Q: The target is a helix-turn-helix transcriptional regulator from Bacillales, possibly just one domain of it: MRKWAEVKTSIESISDDRKKELEYLVGIVTVIREKRKQLGWTQQELAEKAGLKQSAIARLEGAAAIPSSTTMFKVAIALGLKIKLVEQED

The starting binder is a nanobody, numbered sequentially rather than by an antibody scheme: QVQLQESGGGLVQAGGSLRLSCAASGTIVSKNFNGWYRQAPGKEREFVAAIPSPRIEIYADSVKGRFTISRDNAKNTVYLQMNSLKPEDTAVYYCAVKQPGGSPLDLIQYWGQGTQVTVSS

Structure prediction before any mutation:
Amino acid sequence: MRKWAEVKTSIESISDDRKKELEYLVGIVTVIREKRKQLGWTQQELAEKAGLKQSAIARLEGAAAIPSSTTMFKVAIALGLKIKLVEQED
Amino acid sequence: QVQLQESGGGLVQAGGSLRLSCAASGTIVSKNFNGWYRQAPGKEREFVAAIPSPRIEIYADSVKGRFTISRDNAKNTVYLQMNSLKPEDTAVYYCAVKQPGGSPLDLIQYWGQGTQVTVSS
Repeated sequence: MRKWAEVKTSIESISDDRKKELEYLVGIVTVIREKRKQLGWTQQELAEKAGLKQSAIARLEGAAAIPSSTTMFKVAIALGLKIKLVEQED
Repeated sequence: QVQLQESGGGLVQAGGSLRLSCAASGTIVSKNFNGWYRQAPGKEREFVAAIPSPRIEIYADSVKGRFTISRDNAKNTVYLQMNSLKPEDTAVYYCAVKQPGGSPLDLIQYWGQGTQVTVSS
């Protein structure tokens, strides 16, 4: 049996879960940006090598939205990165 | 205050294995971006592996299949298992932490002191 305070906490927890998802995206973007800069590439050069528009790289690096799986794979291949999906911990 | 302490480096023959550890205090490993980077003499620091989320691991092509990043949340520790080591893996290895709540443009906030790995032929 939940009171309004517990219901409100549950709603804020859903919002916190979305905030967590965005933070995970920031972590992936951190690796992508650092690798691009290590290679000496501009966003446009990465886009060309990945078969994407430069605007897609800019949006990805801005972490404004979760990219499609296709976009993520194309960028990873272009950068020499391997992304591995694993079973969740705990 | 966040502190990161690497251990497990050393001298190893080519083809050998080492496990690096990064014990964290002042932060909770399960909530962070956790990564490993390395720097060889005369070269820029380069990415090795990361856990940007609980279900995703990212590796540089050069180490994929040989290195495995993992973490033990109960011990608040991140690991890098390094197998089939090659002389080109010789470097100082750093653990890296980025706490949640920052801009995607923010730098990695915390770095360990580094642990030397030397692979002889």

How does it sit?

A: Every structure and binding outcome here is computed, and none has been measured. The binder's CDR2 runs along a target strand, where Arg55, Glu57 and Tyr59 make backbone hydrogen bonds with the target's Val86, Lys84 and Lys82. Binder residues Phe33, Phe47, Pro52 and Ile58 cover a nonpolar patch formed by the target's Gly27, Ile28, Val31 and Leu81. CDR3 lies against the helix around the target's Thr30.

Q: Each round alters the parent, the best design so far. What would you expect Glu57Met + Ile58Tyr to do to binding?

A: Probably weaken it greatly. In the parent, these CDR2 residues touch both parts of the site: Glu57 pairs with the backbone of the target's Lys84, and Ile58 rests on its Ile28, Val31 and Leu81. The variant has no reliable pose. Tyrosine may be too bulky for that patch, but the two replacements cannot be judged separately.

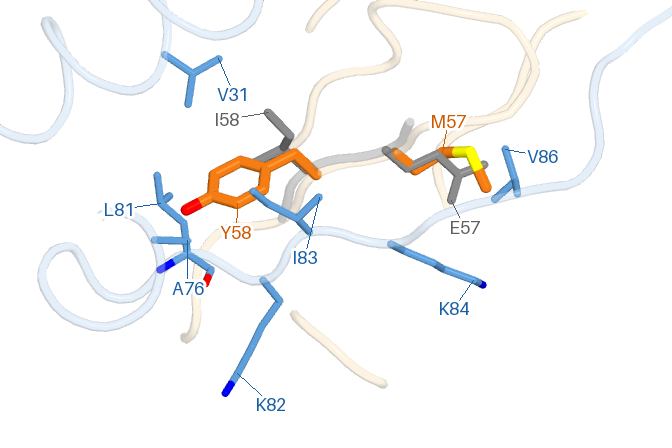
Glu57Met + Ile58Tyr laid onto the parent's pose near target Val31, Leu81 and Lys84, with old side chains gray, new ones orange and target residues blue. In every panel, a dashed line is a polar contact in that particular model; the text counts only contacts that most of the models share.

Q: Summarise the consequence of Pro100His, in CDR3.

A: Predicted binding is essentially unaltered, so the parent stays. Proline only grazes the target's Glu23, whereas histidine packs against it. Elsewhere, new hydrogen bonds appear, but the binder's Lys98 nears the target's similarly charged Arg33. These effects may cancel.

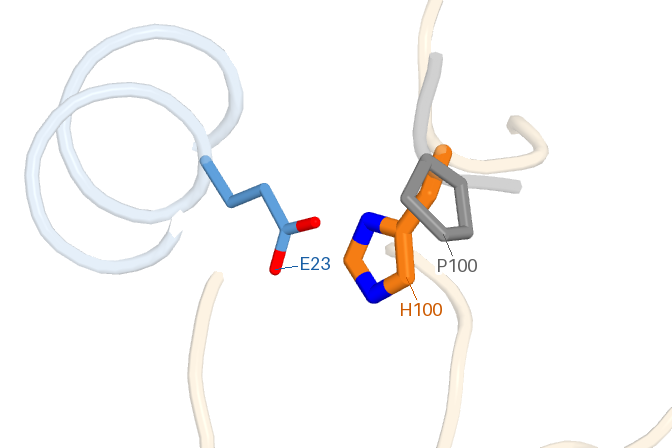
Pro100His beside target Glu23.

Q: How does predicted affinity change with Tyr59Trp?

A: It falls, and tyrosine is kept. Tryptophan preserves the backbone bond to the target's Lys82 and adds packing on Lys82 and Lys84. However, the binder's Lys64 now lies close to that same Lys82, and repulsion between them may outweigh the extra contact.

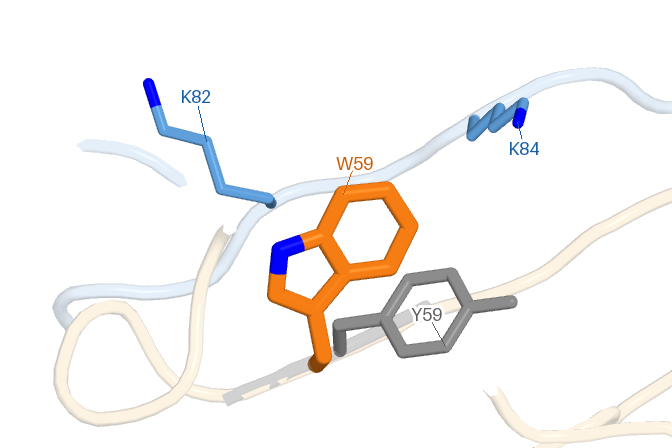
Tyr59Trp with target Lys82 and Lys84.

Q: Does the binder attach better after Pro52Lys?

A: No, it is predicted to attach far less well. Proline fits against Gly27 and Ile28 on the target helix, and with lysine no dependable pose emerges. Glycine's lack of a side chain lets a partner come very close, which probably suits a compact ring better than a long, charged chain.

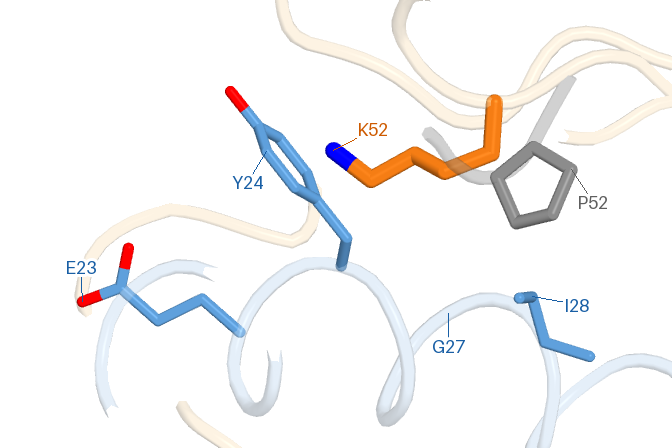
Pro52Lys near target Gly27 and Ile28.

Q: What would you expect from Ser53Asn, also in CDR2?

A: Probably stronger binding, and this becomes the parent. Serine simply packs on the target's Tyr24. Asparagine keeps that contact and adds a hydrogen bond to the Tyr24 backbone, plausibly because its amide reaches farther. The binder's Arg55 also settles against Tyr24, and its Ile56 against the target's Ile83 and Leu85.

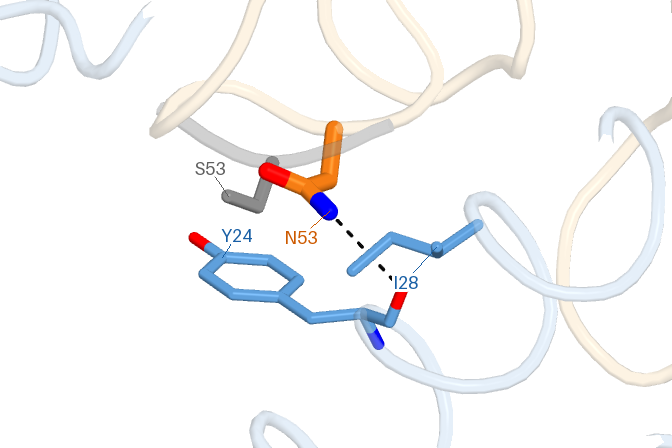
Ser53Asn with target Tyr24 and Ile28.

Q: Sum up the effect of Ile56Val.

A: Predicted binding is enhanced, so valine is carried forward with Asn53. Isoleucine touches the target's Ile28, Ile83 and Leu85, while valine, one carbon smaller, reaches only the first two. The binder's Ile108 also leaves the target's Thr30. These losses do not explain the gain, though a smaller residue might sit more easily between helix and strand.

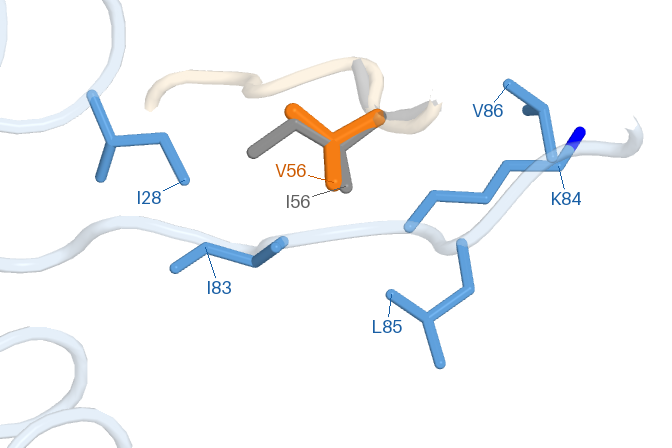
Ile56Val among target Ile28, Ile83 and Leu85.

Q: Describe the change in predicted affinity from Lys98Tyr.

A: It drops, so the parent stands. This CDR3 lysine packs on and hydrogen bonds to the target's Thr30. Tyrosine keeps the packing but bonds to the target's Glu34 instead, and several contacts elsewhere disappear, including that of binder Pro104 with target Val26. A flexible, positive side chain may suit the acidic Glu34 better than a neutral ring.

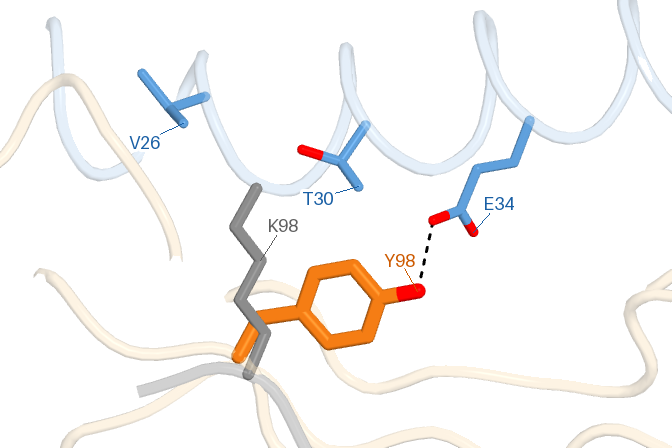
Lys98Tyr with target Thr30 and Glu34.

Q: Is attachment better after Glu57Leu + Pro104Ile?

A: Yes, it is predicted to be better, and both replacements enter the parent. Leu57 gives up glutamate's salt bridge to the target's Lys84 but retains the backbone bond there and the packing on Val86. In CDR3, Pro104 touched the target's Val26, Val29 and Ala63 and bonded to Arg33, whereas Ile104 finds Leu22, a natural nonpolar partner. The pose shifts, and the binder's Lys98 gains a salt bridge to the target's Glu34. Neither replacement can take the credit alone.

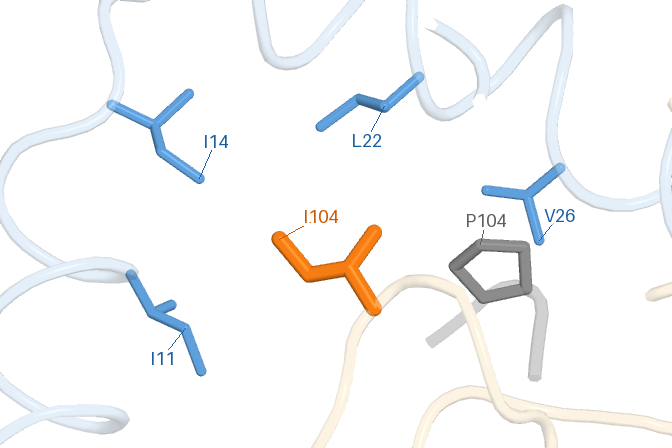
Pro104Ile near target Leu22 and Val26, with the old binder laid onto the new pose.

Q: What should Pro52Ile + Leu105Gly do to binding strength?

A: Probably reduce it sharply, with no convincing pose, so neither is kept. The pair removes proline's fit against the target's Gly27 and Ile28, along with the CDR3 leucine that packs on its Gly62 and makes a backbone bond to its Arg33. Glycine could also loosen the loop. Either change might be responsible.

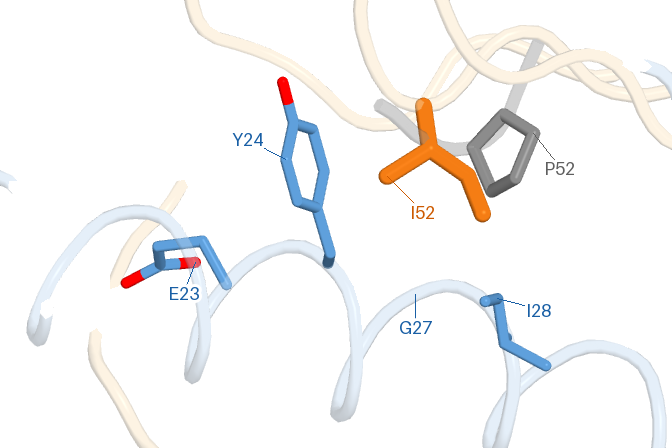
Pro52Ile near target Tyr24, Gly27 and Ile28.

Q: And the consequence of Pro52Ile alone?

A: Greatly reduced binding is predicted, again without a reliable pose. This replacement is therefore enough by itself, and the effect of Leu105Gly remains unknown. Isoleucine is uncharged, so lysine's charge cannot be the whole problem at this position. Proline's small size or its restraint on the backbone probably matters.

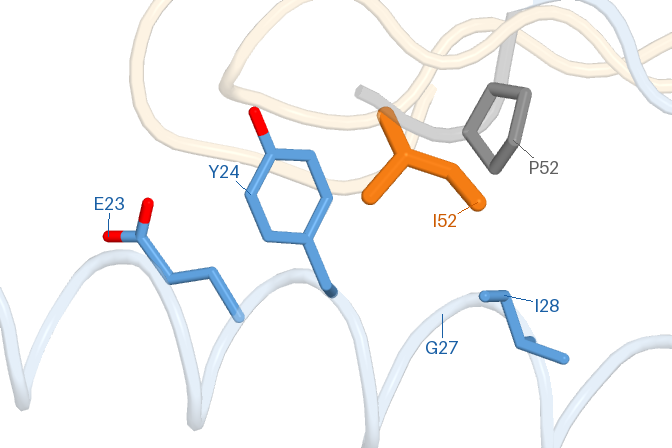
Pro52Ile by target Gly27 and Ile28.

Q: Where does predicted affinity go with Lys98Val?

A: Steeply down. In the current parent, lysine forms the salt bridge to the target's Glu34. Valine is short and uncharged, and the variant cannot be placed with confidence. Together with the tyrosine result, this suggests the position needs both reach and positive charge.

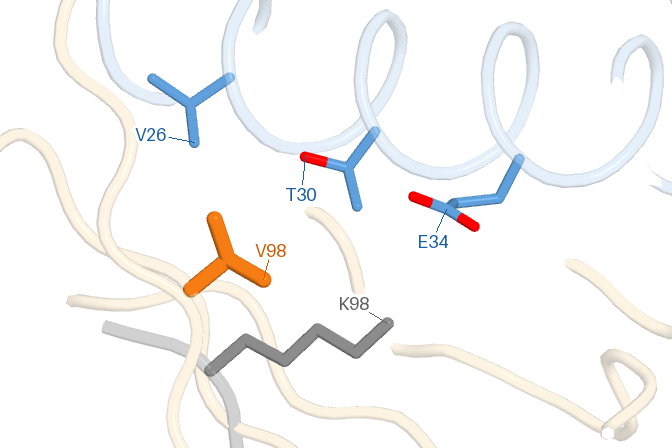
Lys98Val near target Thr30 and Glu34.

Q: Does the binder hold on better after Asn53Ser?

A: No, it is expected to hold on far less well, so asparagine stays. Returning to serine preserves packing on the target's Tyr24 but loses the hydrogen bond to its backbone. New contacts from the binder's Phe33 and Phe47 do not compensate. Since the outcome follows that bond in both directions, it is likely an important anchor.

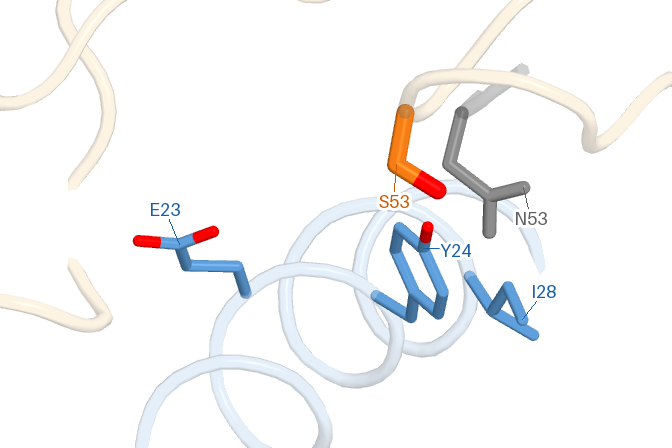
Asn53Ser with target Tyr24 and Ile28.

Q: What do you expect Arg55Phe to do?

A: Probably weaken binding, leaving the parent in place. Phenylalanine, like arginine, packs on the target's Tyr24 and pairs with the backbone of its Val86. But the ring cannot make arginine's hydrogen bond to the target's Gln88, and the binder's Val56 slips off Tyr24. Despite some contacts gained elsewhere, a polar tip seems useful here.

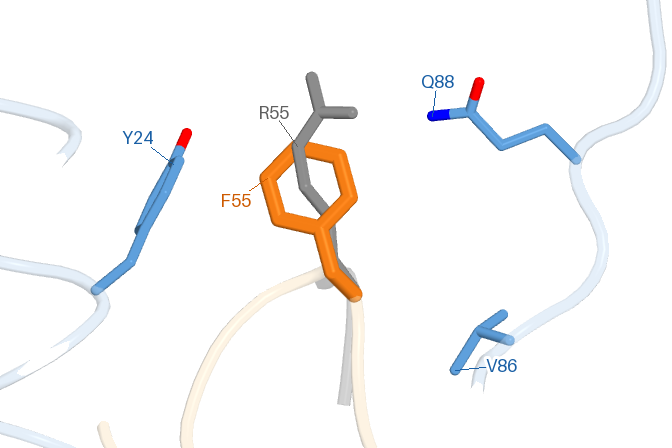
Arg55Phe with target Tyr24, Val86 and Gln88.

Q: Summarise what Pro52Leu means for binding.

A: A large predicted loss, with no trustworthy pose to replace proline's seat on the target's Gly27 and Ile28. Leucine branches farther from the backbone than isoleucine, yet fares similarly. All three substitutes are larger than proline and lack its ring, so crowding and lost rigidity are both possible causes.

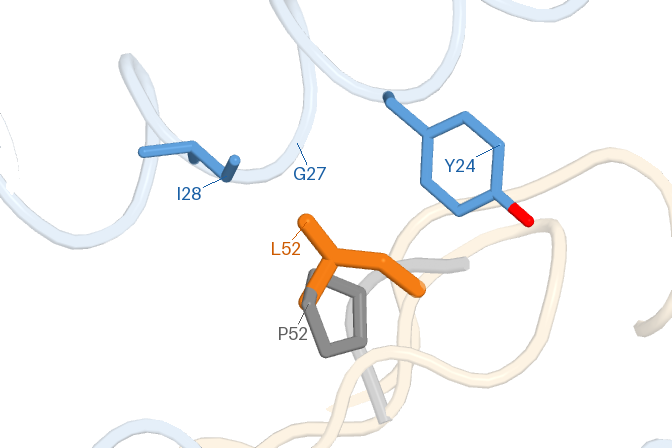
Pro52Leu near target Gly27 and Ile28.

Q: How does predicted affinity respond to Ile58Phe?

A: It falls a long way, and no pose is well supported. Isoleucine nestles among the target's Ile28, Val31, Leu81 and Ile83. Phenylalanine is also hydrophobic, so its broad, flat shape is the likelier problem. This suggests that Ile58Tyr could have been enough to spoil the first round.

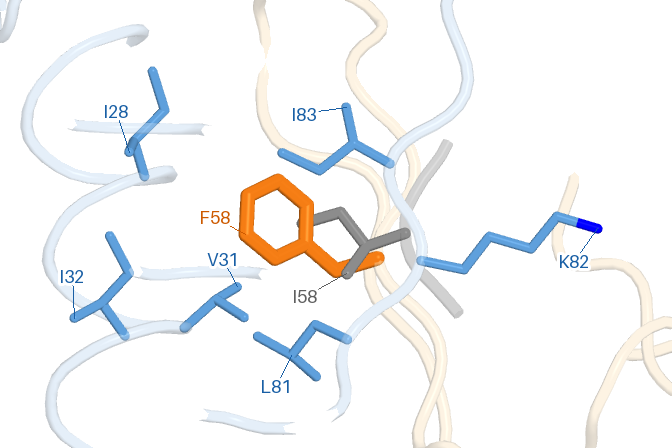
Ile58Phe among target Ile28, Val31, Leu81 and Ile83.

Q: Does Tyr59Pro improve attachment?

A: No, predicted attachment is far poorer, and the model finds no credible pose. Tyrosine packs on the target's Lys84 and pairs with the backbone of its Lys82. Proline has no backbone amide hydrogen to donate and fits poorly within strands, so it probably disrupts that pairing.

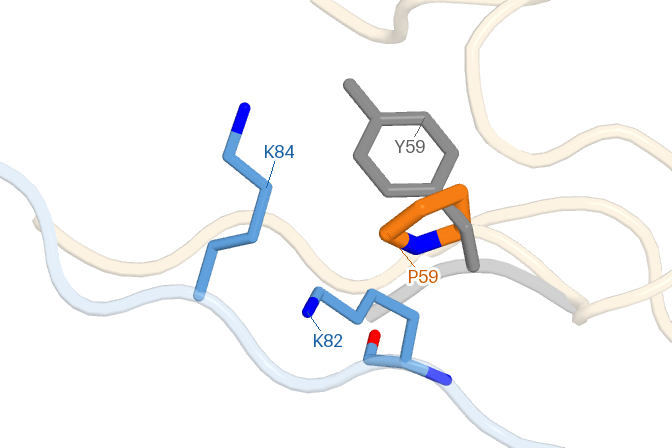
Tyr59Pro laid onto the parent's pose beside target Lys82 and Lys84.

Q: Which design is best overall?

A: The one carrying Ser53Asn + Ile56Val + Glu57Leu + Pro104Ile. It is predicted to bind far better than the start, with a confidently modelled interface.

Its sequence is: QVQLQESGGGLVQAGGSLRLSCAASGTIVSKNFNGWYRQAPGKEREFVAAIPNPRVLIYADSVKGRFTISRDNAKNTVYLQMNSLKPEDTAVYYCAVKQPGGSILDLIQYWGQGTQVTVSS

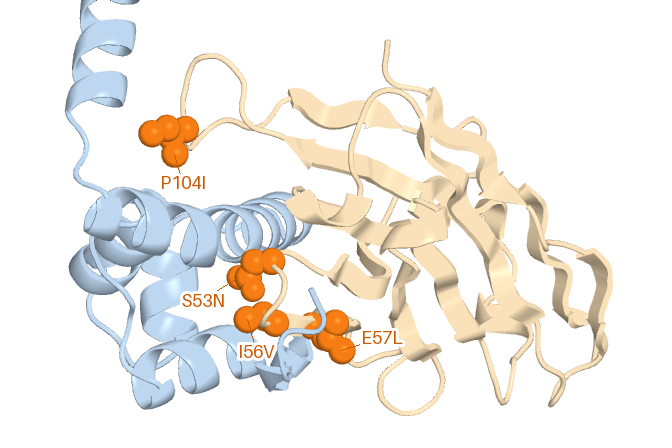
The whole final complex, with the target pale blue, the binder pale orange and the side chains that differ from the start as orange spheres.

Q: What does this target want from a binder?

A: The predictions favor a CDR2 that pairs with the target strand through the backbones of binder residues 55, 57 and 59, while fitting closely against the neighboring helix. That fit is best with proline at 52, over the target's Gly27, and with aliphatic side chains of modest size, valine at 56 and isoleucine at 58, against its Ile28.

Around this core they favor well-placed polar groups: the binder's Asn53 for the backbone of target Tyr24, Arg55 for target Gln88, and Lys98 for target Glu34. The binder's Leu57 and Ile104 are supported only as a pair, and histidine at 100 makes little difference.

They argue against larger residues at binder position 52, aromatic rings at 58, proline or tryptophan at 59, and giving up the polar side chains at 53, 55 and 98. Added contact does not by itself improve predicted binding, and the shape and chemistry of each side chain appear to matter more.